Engineer: Which surface of the target, an HMA domain-containing protein from Bacillota, does this antibody Fv cover?
Target: MKKTCNIEVDCAVCAMKCEEAIKKVEGVKDCKINFIAQKMTVEADDYAAVSKNILKAAKKVEPDFEIED
Starting Fv: VH: EVQLVESGGGLVKPGGSLRLSCAASGYLNGNYQFHWVRQAPGKGLEWIGYIRSVHGKTHYNEKFKTRFTISVDKAKNSAYLQMNSLRAEDTAVYYCTRYEEFPSIREYWGQGTLVTVSS VL: DIQMTQSPSSLSASVGDRVTITCRASEDIRGRVAWYQQKPGKVPKLLIYDASNLQTGVPSRFSGTGSGTDYTLTISSLQPEDVATYFCQQHHRKRRTFGQGTKLEIK

Computed backbone of the complex, before any changes:
């Protein structure tokens, strides 16, 4: 299952680091962040089960990272 | 070069509403933030909020969240500040600013538009 | 929201003096502070971003330092054209906040 969200991140390098951190979350198969579009696509079998850990992992890299939906 | 021009300021009675516009010109990237900042006469700067151009999501200073709304019209390269239930303490010069982070940090300010809230 | 407290509120100094202005955040902001200059009758101008990065076109006598909650703007040798009010702003959180400003005058 792929889930696409609007995000808010101010720095392209920060976005890349968040993407890499989210890929390491248990239950996440893949993550792509499009900085120009401010969108994130996550591939996971059960997005609801991993969503809190995704945000936690991203905020460790960039505390101001937000998922806008 | 990017230029920002605010308009829509003027005299308004307490309880009234006003809509400010911020027209951007020059080279424009597709991904930017429009911010509104105000300055009461002789006072400091107060951040109001911003809108991210690409998805239209907003973030506000909680002080203004219930009375002020920021929007963007990408076709017109313009941002707006809708101000409702105006009070005397809302008297200030209102600036729009545009923040771009990629490929390098650029920040542009308009010259401001005066809003006076008085009986 | 994060409170930004500037000190001093005003100061008067002579041309050539080293001037320091401080800004304290109510929490760790990881260097996410900007400094602005507003000359009389003018719009604010960005001087420093991310605590220490000088914006293009800003004279090298301006510098920024700090970490955690404490940040400093320094003018190494004050010039007459530096008369202005200076503001810090945190951008650690999406809801930005400004310090109250520091008015700098020449003796």
């Amino acid at each position: 299952m792929k889930k696409t969200c609007n995000i808010e991140v101010d720095c392209a390098v920060c976005a890349m680091k968040c993407e890499e951190a989210i890929k390491k979350v248990e239950g996440v198969k893949d993550c792509k962040i499009n900085f120009i579009a401010q969108k994130m696509t996550v591939e996971a079998d059960d997005y609801a089960a991993v969503s809190k850990n995704i945000l936690k992992a991203a905020k460790k890299v960039e505390p101001d990272f937000e998922i806008e939906d | 070069e990017v230029q920002l021009v605010e308009s829509g300021g003027g005299l308004v009675k307490p309880g009234g509403s006003l809509r400010l516009s911020c027209a951007a010109s020059g080279y424009l990237n597709g991904n930017y933030q429009f911010h509104w900042v105000r300055q009461a006469p002789g006072k400091g700067l107060e951040w109001i909020g911003y809108i991210r151009s690409v998805h239209g999501k907003t973030h506000y200073n909680e002080k203004f969240k219930t009375r002020f709304t920021i929007s963007v019209d990408k076709a017109k390269n313009s941002a707006y500040l809708q101000m409702n239930s105006l009070r005397a303490e809302d008297t200030a010069v209102y600036y729009c600013t545009r923040y771009e982070e990629f490929p390098s940090i650029r920040e542009y300010w308009g010259q401001g538009t005066l809003v006076t809230v008085s009986s | 929201d994060i409170q930004m407290t500037q000190s001093p509120s005003s100061l008067s100094a002579s041309v050539g003096d080293r001037v320091t202005i401080t800004c304290r955040a109510s929490e760790d902001i990881r260097g996410r502070v900007a400094w602005y200059q507003q000359k009389p009758g003018k719009v604010p101008k960005l001087l420093i971003y991310d605590a220490s990065n000088l914006q293009t076109g800003v004279p090298s006598r301006f510098s920024g330092t700090g970490s955690g909650t404490d940040y400093t703007l320094t003018i190494s040798s004050l010039q007459p054209e530096d008369v202005a009010t200076y503001f810090c702003q945190q951008h650690h959180r999406k809801r930005r906040t400004f310090g109250q400003g520091t008015k700098l005058e020449i003796k």

Analyst: It covers the strand and loop from Asn6 to Asp10, the stretch from Phe35 to Gln38, and the region from Glu62 to Asp69. Numbering is sequential along each chain, and antibody residues carry their chain's name. All structures and outcomes here are computed predictions, with nothing measured experimentally.

Engineer: In CDR-H1, heavy-chain Asn31 hydrogen-bonds to the backbone of target Phe35. What does N31F do?

Analyst: It is predicted to be tolerated, without a gain, so the starting design remains the parent, the best so far. The ring rests against Ile36, perhaps offsetting the lost bond.

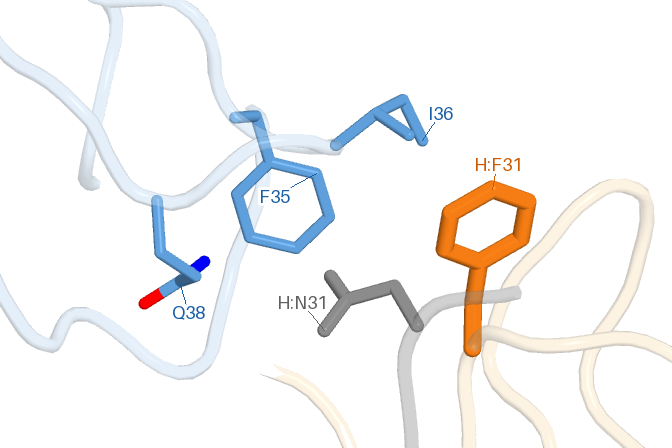
Heavy-chain N31F near Phe35, Ile36 and Gln38, with the old side chain gray, the new one orange and target residues blue. These views use one predicted model apiece and draw its polar contacts as dashes; the text counts only contacts that most of the models share.

Engineer: Heavy-chain Gln33 hydrogen-bonds to Glu8 and Asp10. What about Q33Y?

Analyst: This variant is predicted to bind worse. It cannot be placed reliably on the target, so crowding by the ring is only a guess.

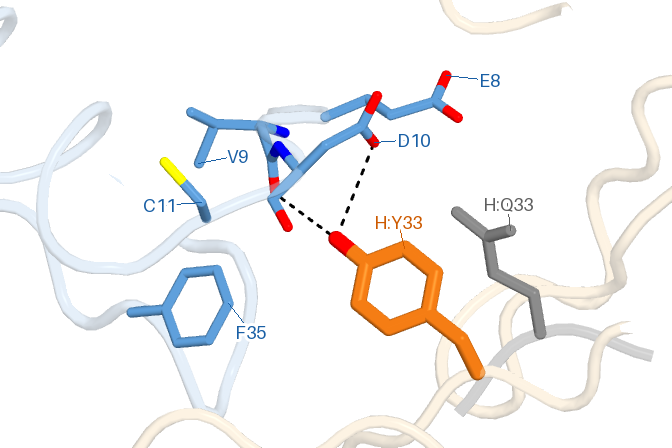
Heavy-chain Q33Y near target Glu8 and Asp10.

Engineer: And N31R, at the heavy-chain asparagine that bonds to Phe35?

Analyst: It is predicted to be damaging. The modelled arrangement is too uncertain to show why.

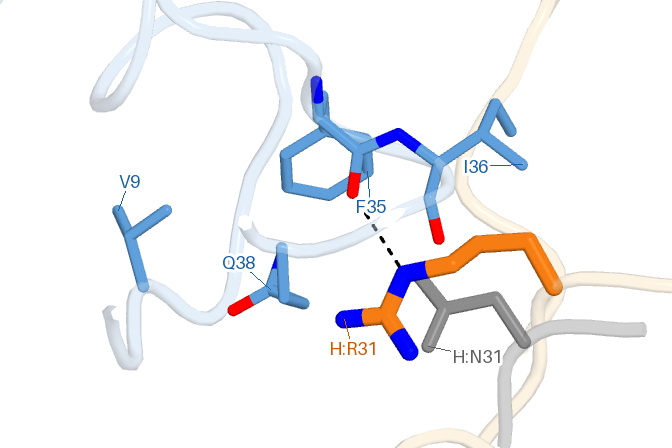
Heavy-chain N31R near target Phe35, Ile36 and Gln38.

Engineer: In CDR-H3, heavy-chain Glu101 lies against Asp10, another acid. How does E101N fare?

Analyst: It is predicted to strengthen binding, and this variant becomes the parent. The asparagine touches Asp10 and Cys11. A neutral amide probably relieves the repulsion between carboxylates while keeping the position polar.

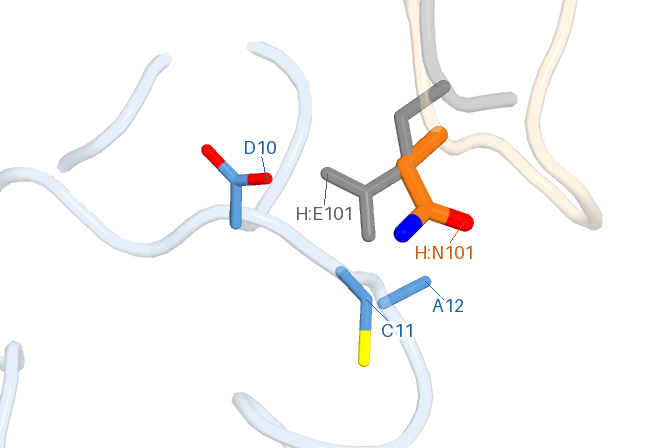
Heavy-chain E101N near target Asp10, Cys11 and Ala12.

Engineer: Heavy-chain Phe102 sits against Ala12, Phe35 and Ile36. What happens with F102Y?

Analyst: Predicted binding is about the same, so the parent stays. Tyrosine meets the same nonpolar patch, suggesting that the ring does the work and the hydroxyl adds little.

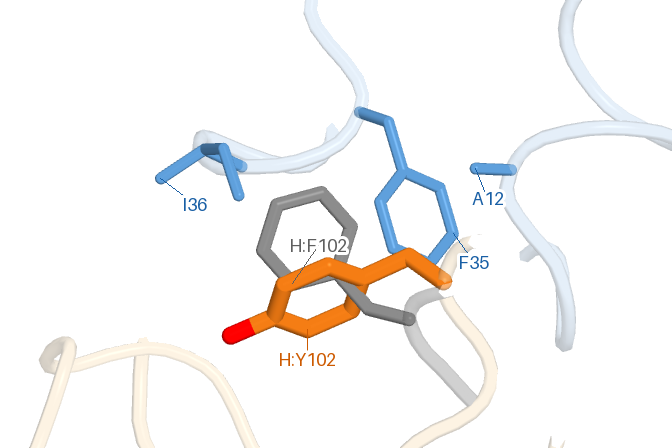
Heavy-chain F102Y near target Ala12, Phe35 and Ile36.

Engineer: In CDR-L3, light-chain Arg96 forms a salt bridge with Asp10. What about R96Y?

Analyst: That is predicted to weaken binding. No dependable structure emerges, but tyrosine cannot supply the charge that paired with Asp10, which is a plausible cause.

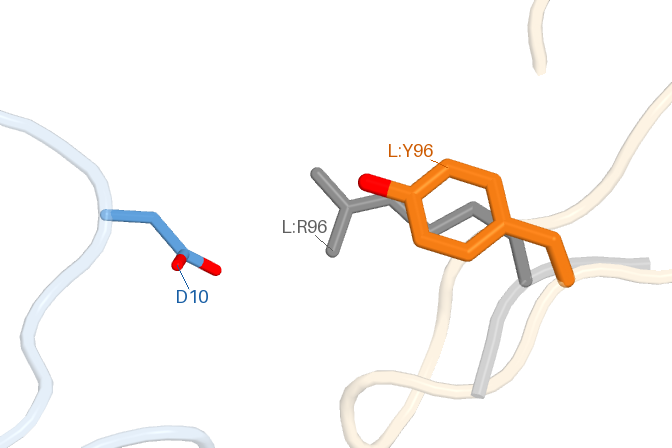
Light-chain R96Y near target Asp10.

Engineer: In this parent, heavy-chain Asn31 bonds to Phe35 and also touches Ile36 and Gln38. What does N31L do?

Analyst: It is predicted to be tolerated, though it is not carried forward. Leucine nestles against Phe35 and Ile36. As with phenylalanine, nonpolar contact seems able to replace the hydrogen bond.

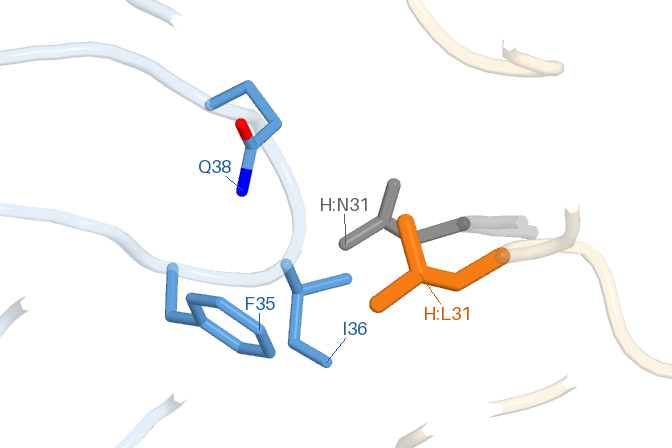
Heavy-chain N31L near target Phe35, Ile36 and Gln38.

Engineer: In CDR-H2, heavy-chain Arg52 makes a salt bridge with Glu8 and touches Gln38. And R52Y?

Analyst: The variant is predicted to bind worse. Tyrosine keeps the Gln38 contact but gives up Glu8, so the missing positive charge is the likely cost.

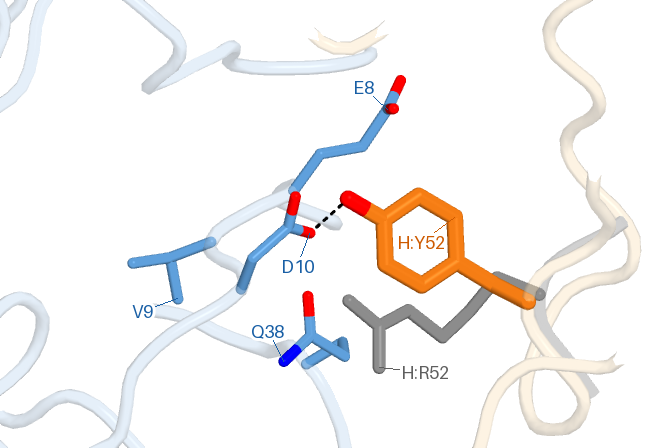
Heavy-chain R52Y near target Glu8, Asp10 and Gln38.

Engineer: What about heavy-chain N31R on the parent carrying E101N, where the asparagine meets Phe35, Ile36 and Gln38?

Analyst: It is predicted to be severely damaging. Again there is no trustworthy placement. Since phenylalanine and leucine are accepted, arginine's charge or reach beside this nonpolar patch is a likelier problem than bulk alone.

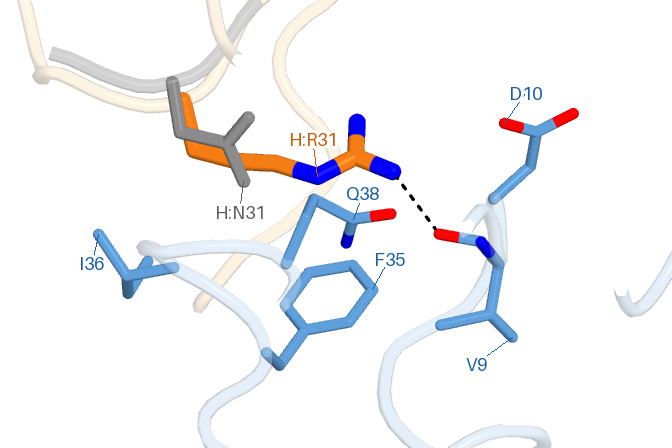
Heavy-chain N31R near target Val9, Phe35, Ile36 and Gln38.

Engineer: Light-chain Lys94 touches Glu8 and Glu66, and holds Asp64 by a salt bridge and backbone hydrogen bonds. What does K94R do?

Analyst: It is predicted to be advantageous and joins E101N in the parent. Arginine forms salt bridges with Glu8 and Asp10 instead of Asp64, and hydrogen-bonds to the backbones of Glu8 and Asp64. Its broad guanidinium group can probably engage more of these oxygens at once than lysine's amine.

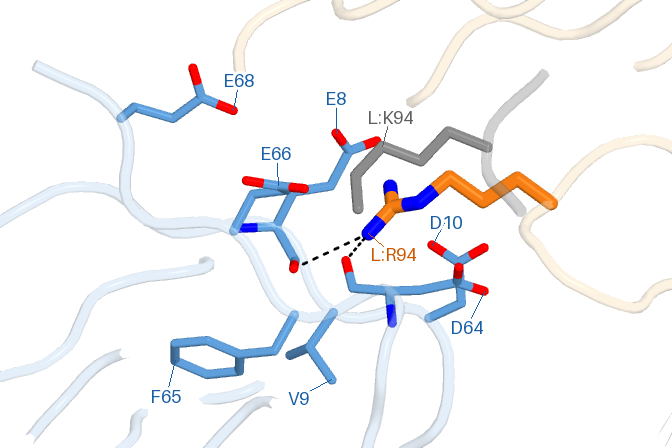
Light-chain K94R near target Glu8, Asp10, Asp64 and Glu66.

Engineer: Heavy-chain His55 now touches Asn6 and bonds to the backbones of Ala37 and Gln38. How does H55V fare?

Analyst: It is predicted to weaken binding. Valine makes no lasting contact with the target, presumably because it is short and its side chain cannot donate hydrogen bonds.

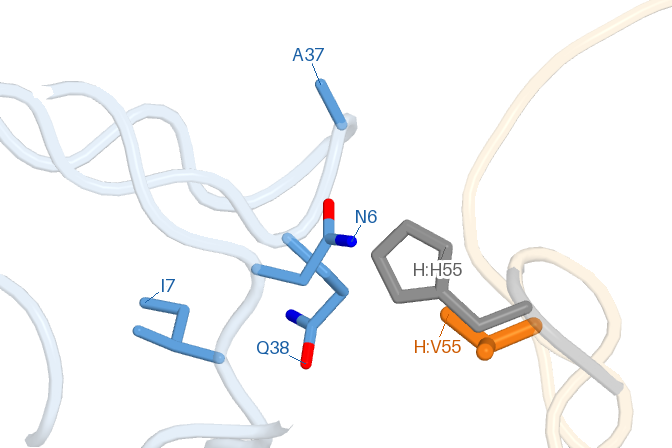
Heavy-chain H55V near target Asn6, Ala37 and Gln38.

Engineer: Heavy-chain Arg52 pairs with both Glu8 and Asp10 in this parent, and touches Gln38. What about R52K?

Analyst: The substitution is predicted to be neutral, leaving the parent as it is. Lysine preserves the salt bridges. Taken with the tyrosine result, this suggests that positive charge matters more here than exact shape.

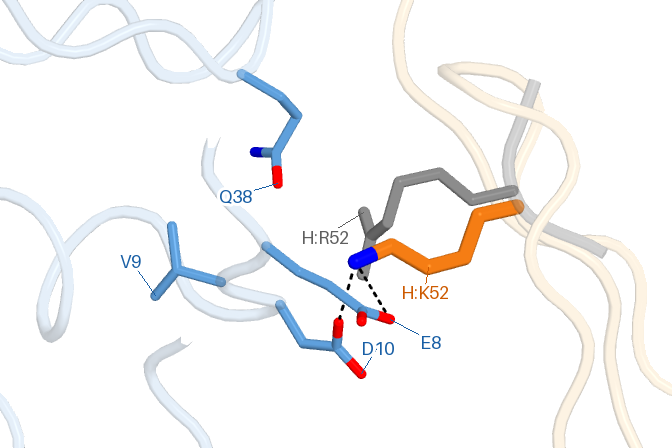
Heavy-chain R52K near target Glu8, Asp10 and Gln38.

Engineer: Heavy-chain Tyr50 hydrogen-bonds to Asp10. What happens with Y50K?

Analyst: This variant is predicted to bind far worse. Lysine does form a salt bridge with Asp10, but heavy-chain Arg52, His55 and His59 each lose some contact with the target. The ring may support those neighbors, or another cation may be unwelcome among the arginines already around Asp10.

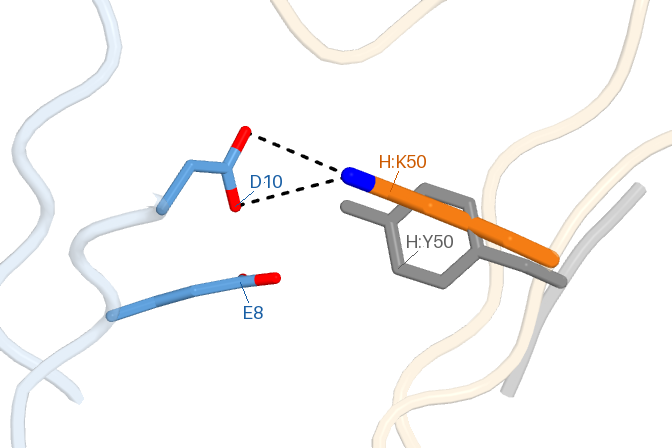
Heavy-chain Y50K near target Glu8 and Asp10.

Engineer: Light-chain Arg94 pairs with Glu8 and Asp10 and bonds to the backbones of Glu8 and Asp64. And R94Y?

Analyst: It is predicted to be damaging. Tyrosine retains the backbone bonds and even adds contact with Val9, but it forms no salt bridges. A close fit apparently cannot make up for the charge.

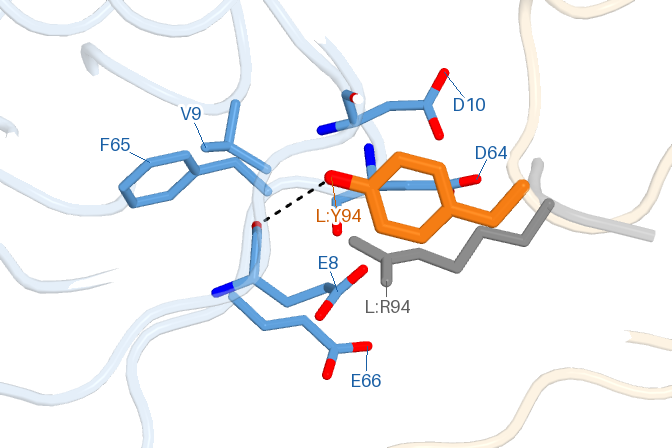
Light-chain R94Y near target Glu8, Val9, Asp10 and Asp64.

Engineer: Heavy-chain Val54 rests on Gln38. What does V54F do?

Analyst: It is predicted to weaken binding. The ring lies against Ala37 instead, while heavy-chain His55 loses Asn6 and heavy-chain Asn101 loses a bond to the Ala12 backbone. The extra bulk may shift how the antibody sits.

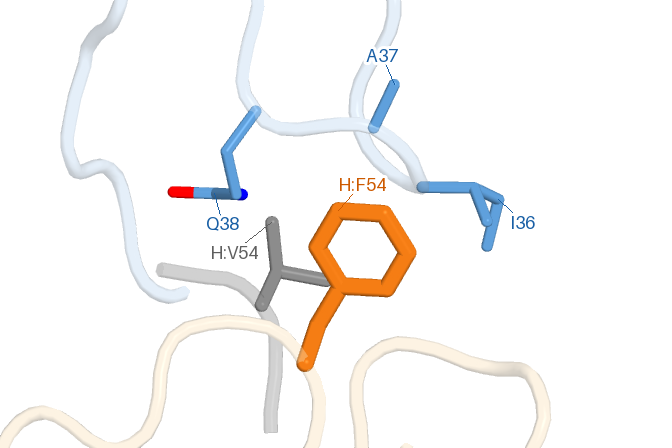
Heavy-chain V54F near target Ile36, Ala37 and Gln38.

Engineer: What about H55R, at the heavy-chain histidine that meets Asn6 and the backbones of Ala37 and Gln38?

Analyst: This variant is predicted to bind far better and becomes the parent. Arginine keeps those contacts, adds a hydrogen bond to the Ile7 backbone and forms a salt bridge with Glu68. Its reach and hydrogen-bond donors, which valine lacks, seem to outweigh the nearby positive charge of Lys39.

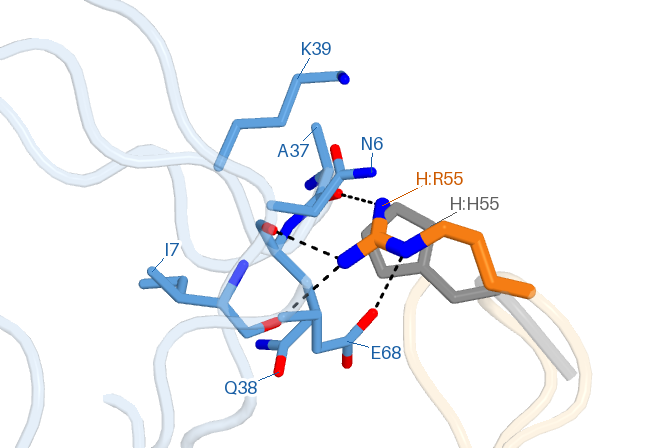
Heavy-chain H55R near target Asn6, Ile7, Ala37, Gln38, Lys39 and Glu68.

Engineer: Which design is best overall?

Analyst: The one carrying heavy-chain E101N and H55R with light-chain K94R. It is predicted to bind far better than the starting Fv, and its interface is modelled with confidence.
Final Fv: VH: EVQLVESGGGLVKPGGSLRLSCAASGYLNGNYQFHWVRQAPGKGLEWIGYIRSVRGKTHYNEKFKTRFTISVDKAKNSAYLQMNSLRAEDTAVYYCTRYENFPSIREYWGQGTLVTVSS VL: DIQMTQSPSSLSASVGDRVTITCRASEDIRGRVAWYQQKPGKVPKLLIYDASNLQTGVPSRFSGTGSGTDYTLTISSLQPEDVATYFCQQHHRRRRTFGQGTKLEIK

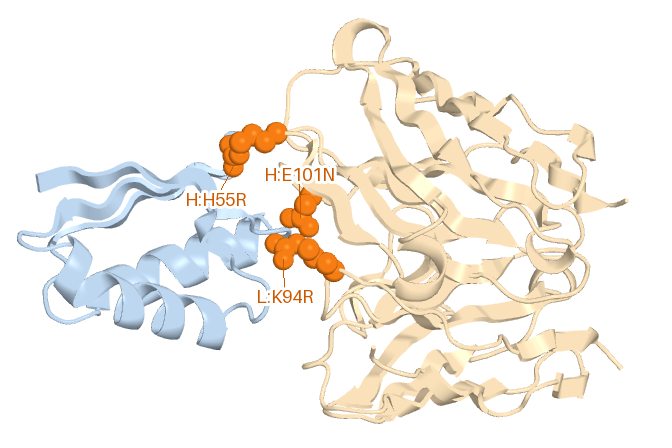
The final complex, with the target pale blue, the binder pale orange and the side chains that differ from the start as orange spheres.

Engineer: So what does this target want from a binder?

Analyst: The predictions favor positive charge placed precisely against Glu8 and Asp10: arginine at light-chain 94 and 96, and arginine or lysine at heavy-chain 52. They favor arginine at heavy-chain 55, reaching backbone oxygens and Glu68, and a neutral amide at heavy-chain 101. An aromatic ring at heavy-chain 102 suits the patch of Ala12, Phe35 and Ile36, while heavy-chain 31 accepts asparagine, leucine or phenylalanine.

They disfavor an acid beside Asp10, tyrosine in place of the salt-bridging arginines or heavy-chain Gln33, a bulky ring at heavy-chain 54 and a short nonpolar residue at heavy-chain 55. Acidic as this surface is, added positive charge does not help everywhere: arginine at heavy-chain 31 and lysine in place of heavy-chain Tyr50 are predicted to be the most damaging substitutions.